Editing a nanobody against the Gnk2-homologous domain of Arabidopsis cysteine-rich receptor-like protein kinase 8

Target: FYLNHDCPNRTTYSSNSTYSTNLKTLLSSFASRNASYSTGFQNIRAGQTPDRVTGLFLCRGDLSPEVCSNCVAFSVNESLTRCPNQREAVFYYEECILRYSHKNF

Starting nanobody: QVQLQESGGGLVQPGGSLRLSCAASGTDPFKDLAGWYRQAPGKERELVASISSDGRKFYAESVEGRFTISRDNVKNTLYLQMNSLKPEDTAMYYCRDFFSDSWGQGTQVTVSS

Computed backbone of the complex, before any changes:
Amino acid sequence: FYLNHDCPNRTTYSSNSTYSTNLKTLLSSFASRNASYSTGFQNIRAGQTPDRVTGLFLCRGDLSPEVCSNCVAFSVNESLTRCPNQREAVFYYEECILRYSHKNF
Amino acid sequence: QVQLQESGGGLVQPGGSLRLSCAASGTDPFKDLAGWYRQAPGKERELVASISSDGRKFYAESVEGRFTISRDNVKNTLYLQMNSLKPEDTAMYYCRDFFSDSWGQGTQVTVSS
């Protein structure tokens, strides 16, 4: 269940850039793999400097892997329409958080 | 570039069924996330269902148990089987290819007695 989002810095990227490709690759991996839904946390990177993207999802600790994966997939699917062309954003759902940035974290 | 075209919408009575199709052309359509969205008049566009590259399916709570997303990788076609339709399902339905950020023009679904 969507609550809010924040695209704090207005640092942007071009739609056909290497950063865009790295971001989409990172985000889709959160929806298409059985990475860390059972633990409810994953922090990964895609690409190389200066086009590296760091991304994270975190699910509430009392959730099943199925509920976690659904929340993460929804946040991924809606992320780029809620924050178009922003290098960094955070998305808050009742069940999970999705975050990405060009900065390491 | 990916081009997407929806079809299969129409007028149906409550409790009826429709099957939407999204034909894709271009470079590697649907290689990653693909999905169906809908937009009712005066509302924001919302995700209805998505399917990942490894075949995992995700549904909005409002349609779970009634709608089924599927994909034919040979025909490059995305499907949405809609059963037990309700008036609140009335909307323009769009398909999307996540990686290319491509959208179709939409197909109208109207559920009315």
């Amino acid at each position: 269940f969507y609550l809010n989002h924040d695209c704090p810095n207005r640092t942007t990227y071009s739609s056909n850039s290497t950063y865009s490709t790295n971001l989409k690759t990172l985000l889709s991996s959160f929806a298409s793999r059985n990475a860390s839904y059972s633990t409810g946390f994953q922090n990964i990177r895609a690409g190389q400097t200066p086009d590296r993207v760091t991304g994270l999802f975190l699910c509430r600790g009392d959730l099943s892997p199925e509920v976690c994966s659904n929340c993460v997939a929804f946040s991924v699917n809606e992320s780029l329409t809620r924050c178009p062309n922003q290098r960094e954003a955070v998305f808050y759902y009742e069940e999970c958080i999705l975050r990405y940035s060009h900065k390491n974290f | 570039q990916v081009q997407l075209q929806e079809s299969g919408g129409g007028l149906v009575q409550p409790g009826g069924s429709l099957r939407l199709s999204c034909a894709a052309s271009g470079t590697d359509p649907f290689k990653d996330l693909a999905g169906w969205y809908r937009q009712a008049p005066g509302k924001e566009r919302e995700l209805v269902a998505s399917i990942s590259s490894d075949g995992r399916k995700f549904y909005a709570e409002s349609v779970e148990g009634r709608f089924t997303i599927s994909r034919d990788n040979v025909k490059n076609t995305l499907y949405l089987q809609m059963n037990s339709l309700k008036p609140e399902d009335t909307a323009m339905y769009y398909c999307r290819d996540f990686f290319s950020d491509s959208w179709g023009q939409g197909t109208q679904v109207t559920v009315s007695s």

The site comprises two helical stretches of the target, roughly T21 to A31 and S69 to R82, plus loop residues S32, R33 and Y37. Numbering is sequential along each chain, not an antibody scheme. All structures and binding effects here are computed, not measured.

Each mutant is built on and compared with the incumbent, the best design so far. Edits always refer to the nanobody and carry forward only where stated.

F30L/F58K ranks far lower than the starting design, and no reliable binding pose emerges. Binder F30 has no consistent target contact, while F58 in CDR2 rests on target S69, N70 and A73. Trading that ring for a flexible, charged chain is the likelier problem, though the edits are not separated.

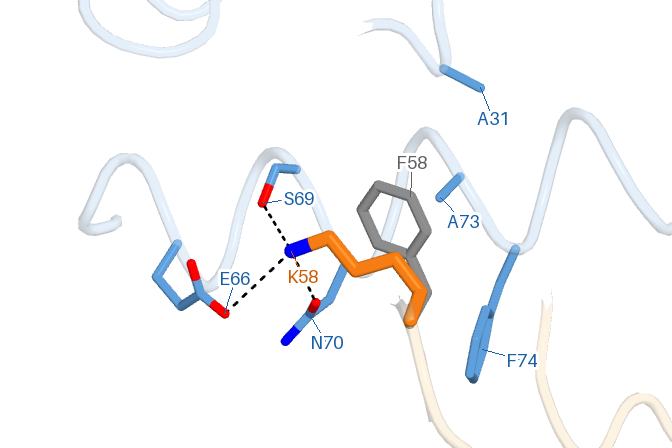
F58K near target S69, N70 and A73, with the old side chain gray, the new one orange and the target blue. Only one of the repeated predictions is pictured each time, with dashes for its possible hydrogen bonds; the text counts only contacts that most of the models share.

With L33V in CDR1, the modelled interface deteriorates sharply. Leucine touches target A31, whereas valine touches S28 instead. Valine is also hydrophobic, but it is shorter and branches nearer the backbone, so shape probably matters here.

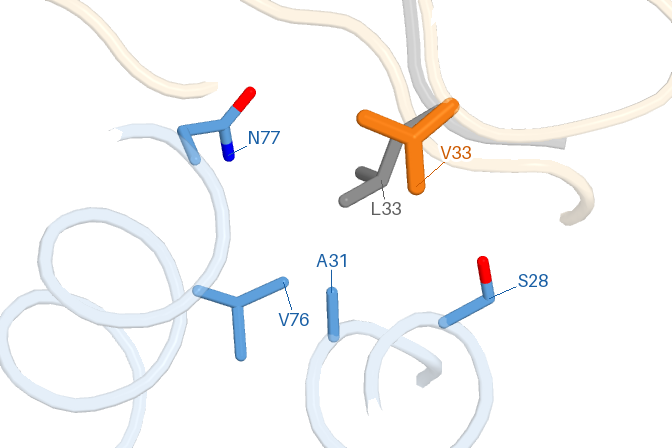
L33V with target S28, A31, V76 and N77.

The predicted effect of D32F, also in CDR1, is strongly negative. Aspartate sits against target S28, and with phenylalanine the complex has no dependable pose. A bulky, nonpolar ring may be a poor neighbor for that small hydroxyl side chain.

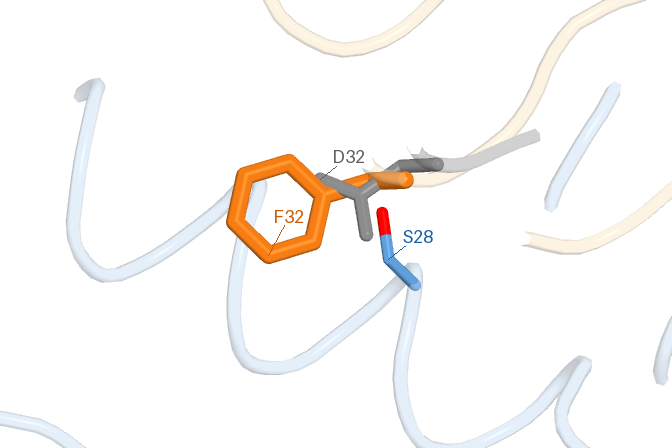
D32F beside target S28.

D28I/D101E ranks higher and becomes the incumbent. Binder position 28 makes no lasting contact with either side chain. In CDR3, D101 only grazes target K24, but E101 forms a salt bridge with it and packs against both K24 and target L80. The extra methylene plausibly brings the charge within reach, although D28I may contribute too.

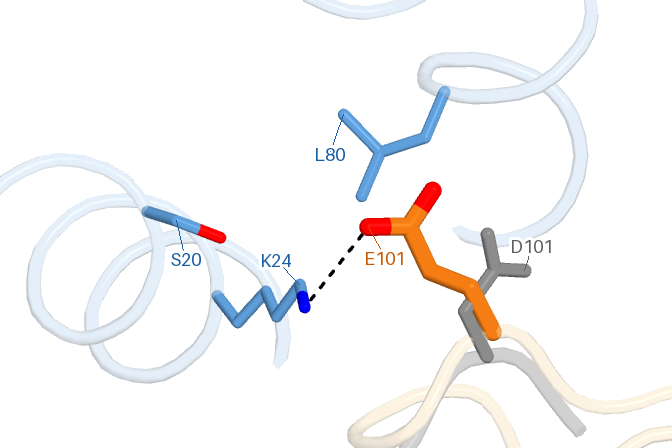
D101E with target S20, K24 and L80.

The modelled interface deteriorates with S50T/F58I in CDR2. Threonine keeps serine's hydrogen bond to target N77 and adds packing there. Isoleucine touches target N70 and F74 instead of A31, S69 and A73, the ring's partners in the incumbent. Binder D54 also loses contacts with target S32 and R33. Losing the flat ring may be the cost, but neither edit is isolated.

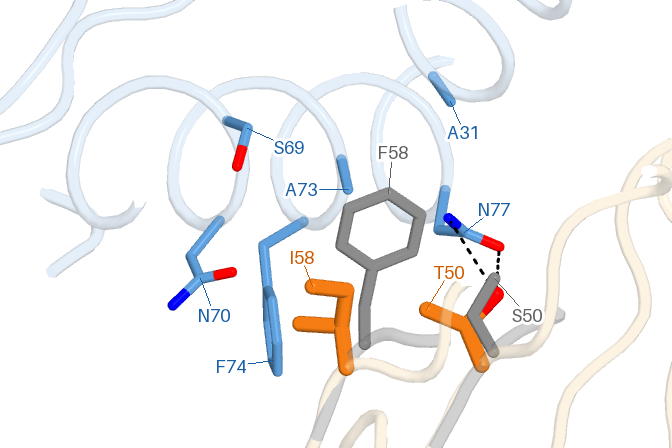
S50T/F58I with target A31, S69, N70, A73, F74 and N77.

S50K ranks far lower. Where serine hydrogen-bonds to target N77, lysine leaves the nanobody without a convincing pose. There is probably too little room for a long, charged side chain against this helix.

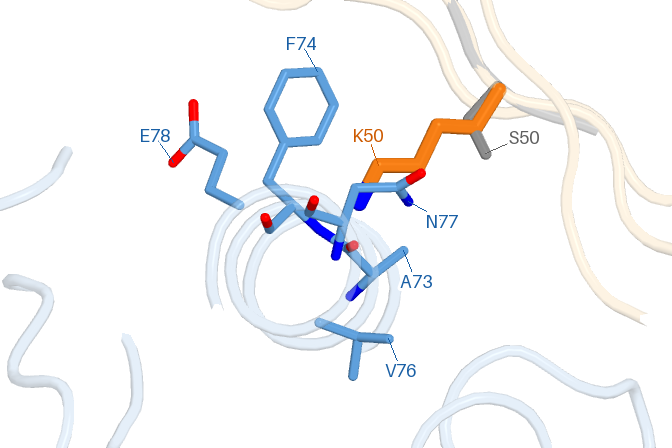
S50K laid onto the earlier design's pose, near target F74, N77 and E78.

D32H has a large negative predicted effect. Histidine still touches target S28, while binder D54 loses its contact with target S32. These small changes do not explain so large a drop, but with D32F they suggest that position 32 needs its small size or its charge.

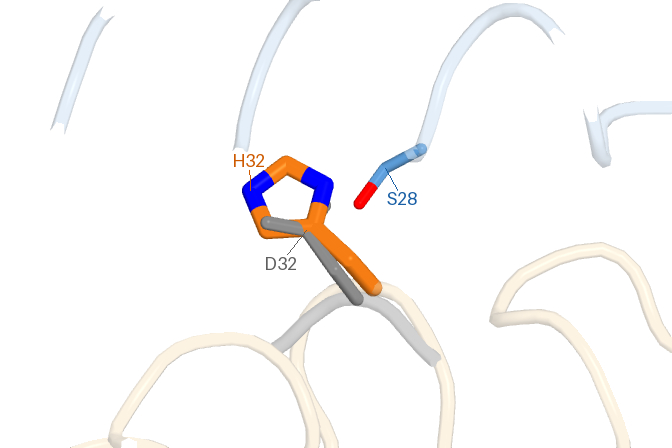
D32H beside target S28.

For D54L/F58K, the modelled interface deteriorates severely. Binder D54 normally touches target S32 and R33, hydrogen-bonding to the latter's backbone. The mutant docks differently, with L54 at target D6 and P8, and K58 at target Y2. Removing a polar anchor and a packing ring together may leave CDR2 little to hold it in place.

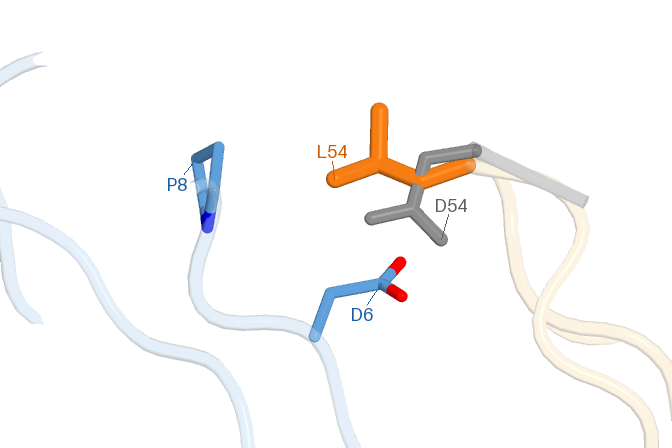
D54L near target D6 and P8, with the old binder laid onto the new pose.

S52G/F99D ranks far lower and yields no trustworthy pose. Binder S52 only brushes target A31, but F99 in CDR3 lies against target T21 and K24, with a backbone hydrogen bond to K24. Aspartate sacrifices that packing surface, and glycine may loosen CDR2. Either could be responsible.

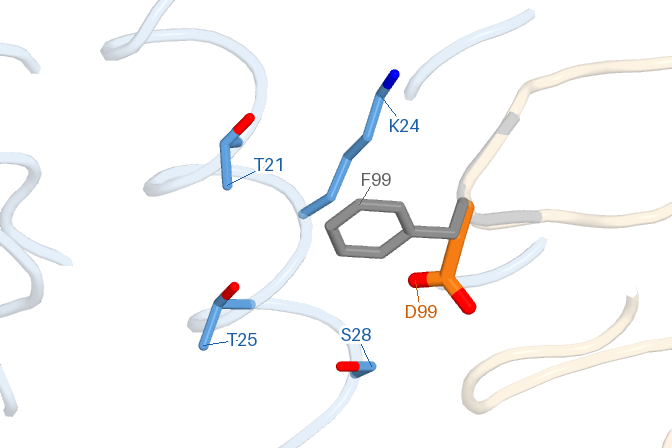
F99D laid onto the earlier design's pose, near target T21, K24, T25 and S28.

The predicted effect of F58Y is about neutral, so the incumbent stays. Tyrosine preserves the packing on target A31, S69 and A73 and adds N70. It also hydrogen-bonds to target Y37 and the A31 backbone. The new bonds may merely repay the cost of taking a hydroxyl out of water.

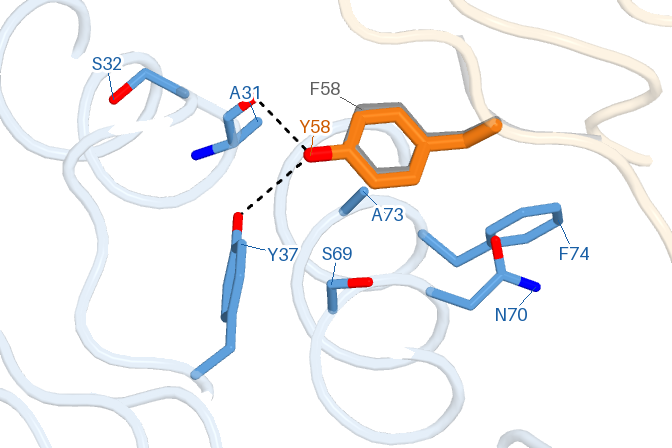
F58Y with target A31, Y37, S69, N70 and A73.

L33Y makes the modelled interface deteriorate badly. The incumbent's leucine nestles against target S28 and A31, while the tyrosine version has no credible pose. Since smaller valine also fares poorly, this looks like a spot that needs a close fit.

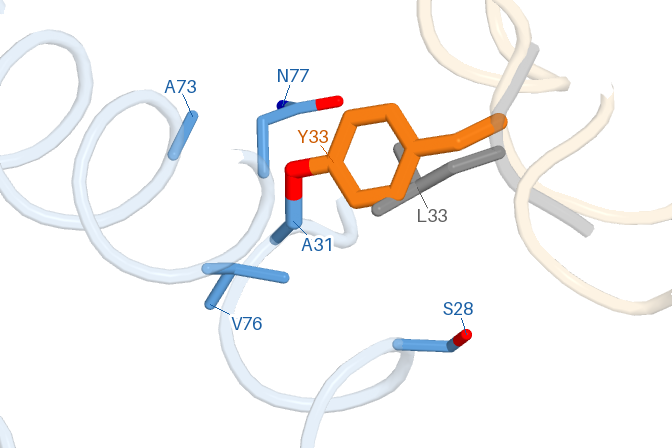
L33Y with target S28, A31, A73, V76 and N77.

L33M/F98I ranks much lower. Methionine trades target S28 and A31 for N77. In CDR3, F98 spans both helices, touching target K24, L27, V76 and L80, whereas isoleucine reaches only N77 and L80. Binder Y37 gains hydrogen bonds to target E78 and T81, but binder D54 and R56 lose loop contacts. Both edits give up the first helix, which may explain the result.

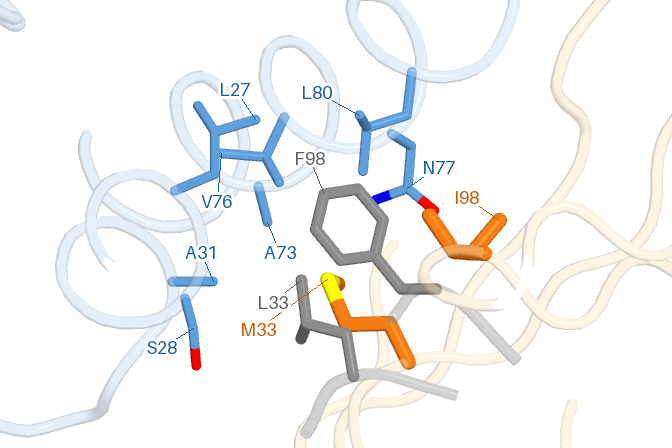
L33M/F98I with target L27, S28, A31, V76, N77 and L80.

The predicted effect of F98L/F99Y is heavily negative. Leucine touches target V76, N77 and L80 but misses K24 and L27. Tyrosine keeps the packing and backbone bond at target K24 but loses T21. Among other shifts, binder R96 loses its hydrogen bond to the target N77 backbone. Again position 98 no longer bridges the helices, though tyrosine may share the blame.

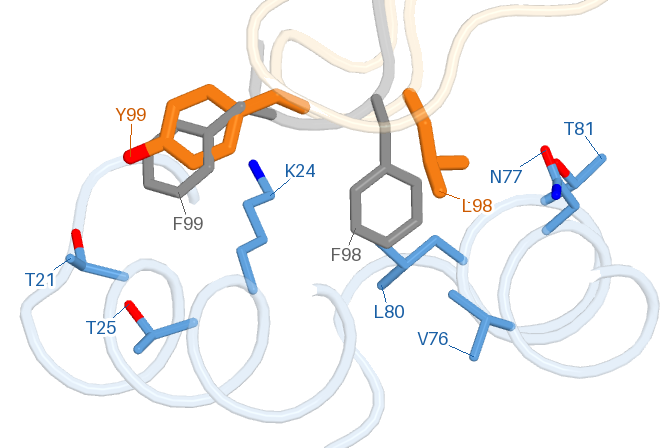
F98L/F99Y with target T21, K24, V76, N77 and L80.

F99Q ranks lower. The backbone hydrogen bond to target K24 survives, but the packing on T21 and K24 disappears, and new contacts from binder L47 and F58 do not compensate. This single edit suggests that the ring itself contributes, probably by covering the nonpolar parts of threonine and lysine.

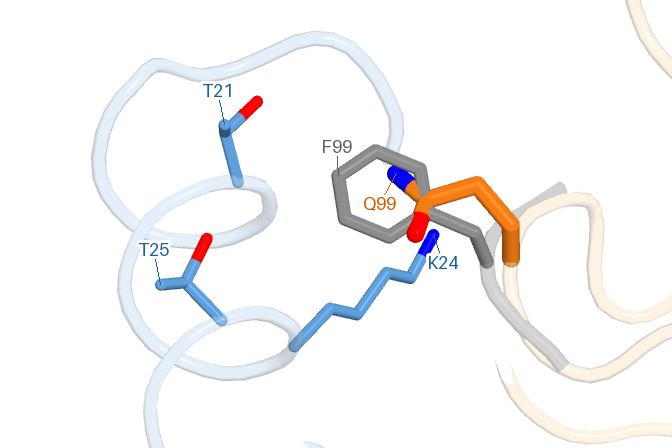
F99Q with target T21, K24 and T25.

With L33S/R56K, the modelled interface deteriorates greatly and no pose is clearly supported. Serine removes the hydrophobic bulk facing target S28 and A31. Binder R56 in CDR2 lies against target Y37 and hydrogen-bonds to target S69, and lysine keeps its charge without its flat guanidinium group. Given the earlier results at position 33, R56K cannot be judged separately.

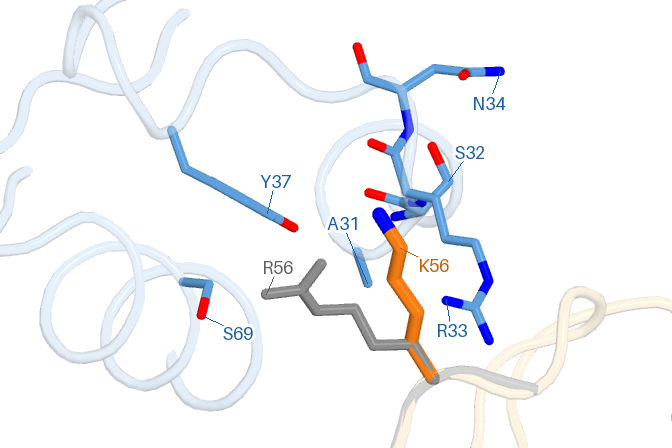
R56K laid onto the earlier design's pose, near target R33, Y37 and S69.

S52D/D54E ranks far lower. Binder position 52 still only skims the target. E54 touches target R33 but loses aspartate's hydrogen bonds to it and the contact with S32. The same lengthening that accompanies a gain at position 101 may overshoot here, or two nearby carboxylates may repel each other.

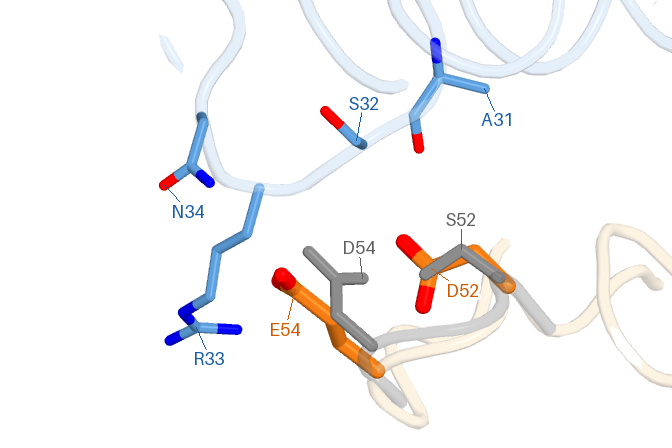
S52D/D54E with target A31, S32, R33 and N34.

The predicted effect of F99W is positive, and it becomes the incumbent. Tryptophan retains the packing on target T21 and K24 and the backbone bond to K24, then extends to T25. Elsewhere, binder D32 gains a hydrogen bond to target S28, while binder R96 loses its bond to target N77 and binder D54 its contact with S32. The broader ring probably helps by covering more of the helix.

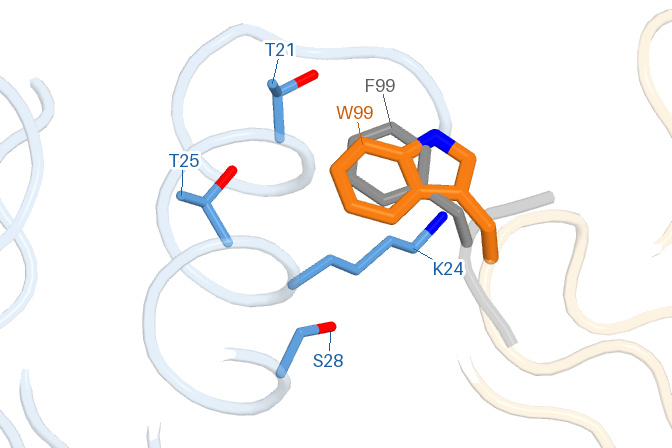
F99W with target T21, K24, T25 and S28.

S50E/F98W ranks far lower. The pose shifts, and neither new residue holds a consistent contact. Gone are binder S50's hydrogen bond to target N77 and F98's packing on target K24, L27, V76, N77 and L80. Binder Y37 and Y59 also lose hydrogen bonds to target N77 and N70, respectively. Both edits add bulk where space may be tight, so either could displace the nanobody.

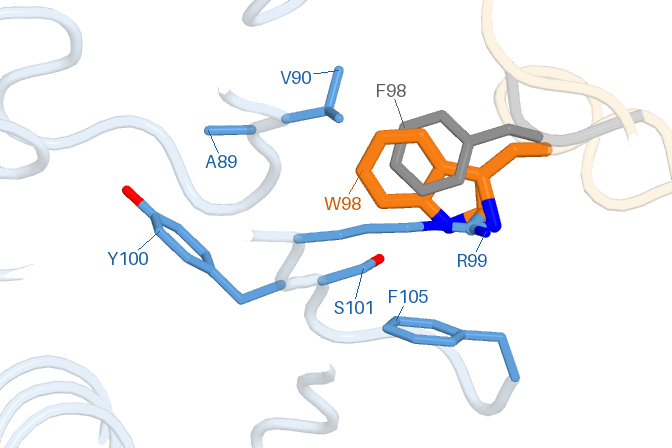
F98W near target A89, V90, R99 and Y100, with the old binder laid onto the new pose.

The best design overall is D28I/F99W/D101E, which ranks far higher than the start and has a confidently predicted interface.

Final nanobody: QVQLQESGGGLVQPGGSLRLSCAASGTIPFKDLAGWYRQAPGKERELVASISSDGRKFYAESVEGRFTISRDNVKNTLYLQMNSLKPEDTAMYYCRDFWSESWGQGTQVTVSS

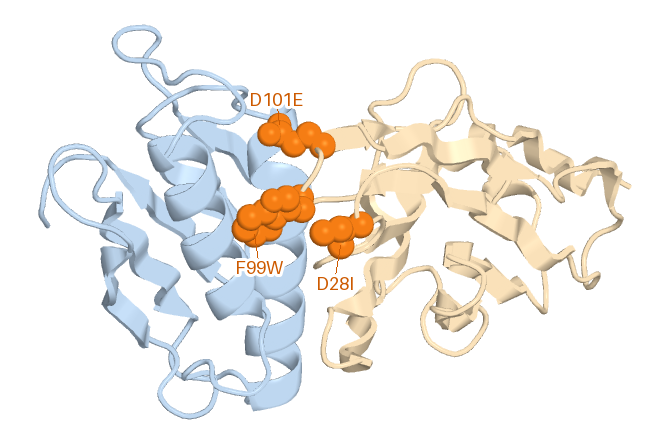
The final complex, with the target pale blue, the binder pale orange and side chains that differ from the start as orange spheres.

For this target, the predictions favor a CDR3 gathered around target K24. That means phenylalanine at binder 98 to bridge the helices, tryptophan at 99 along target T21 to T25, and glutamate at 101 for the salt bridge. The evidence is cleanest at 99, since 98 and 101 change only alongside other edits.

In CDR1, they favor aspartate at 32 facing target S28 and leucine at 33 against target A31. In CDR2, they favor serine at 50 for target N77 and phenylalanine or tyrosine at 58 over target S69 to A73. Binder D54 and R56 are worth keeping for the target loop, though neither is tested alone.

The changes to avoid, by these predictions, are rings at 32, reshaping L33, long charged side chains at 50, and giving up aromatic packing at 58, 98 or 99. Extra hydrogen bonds alone need not raise predicted affinity, and added length appears useful only where it reaches a partner while preserving the existing fit.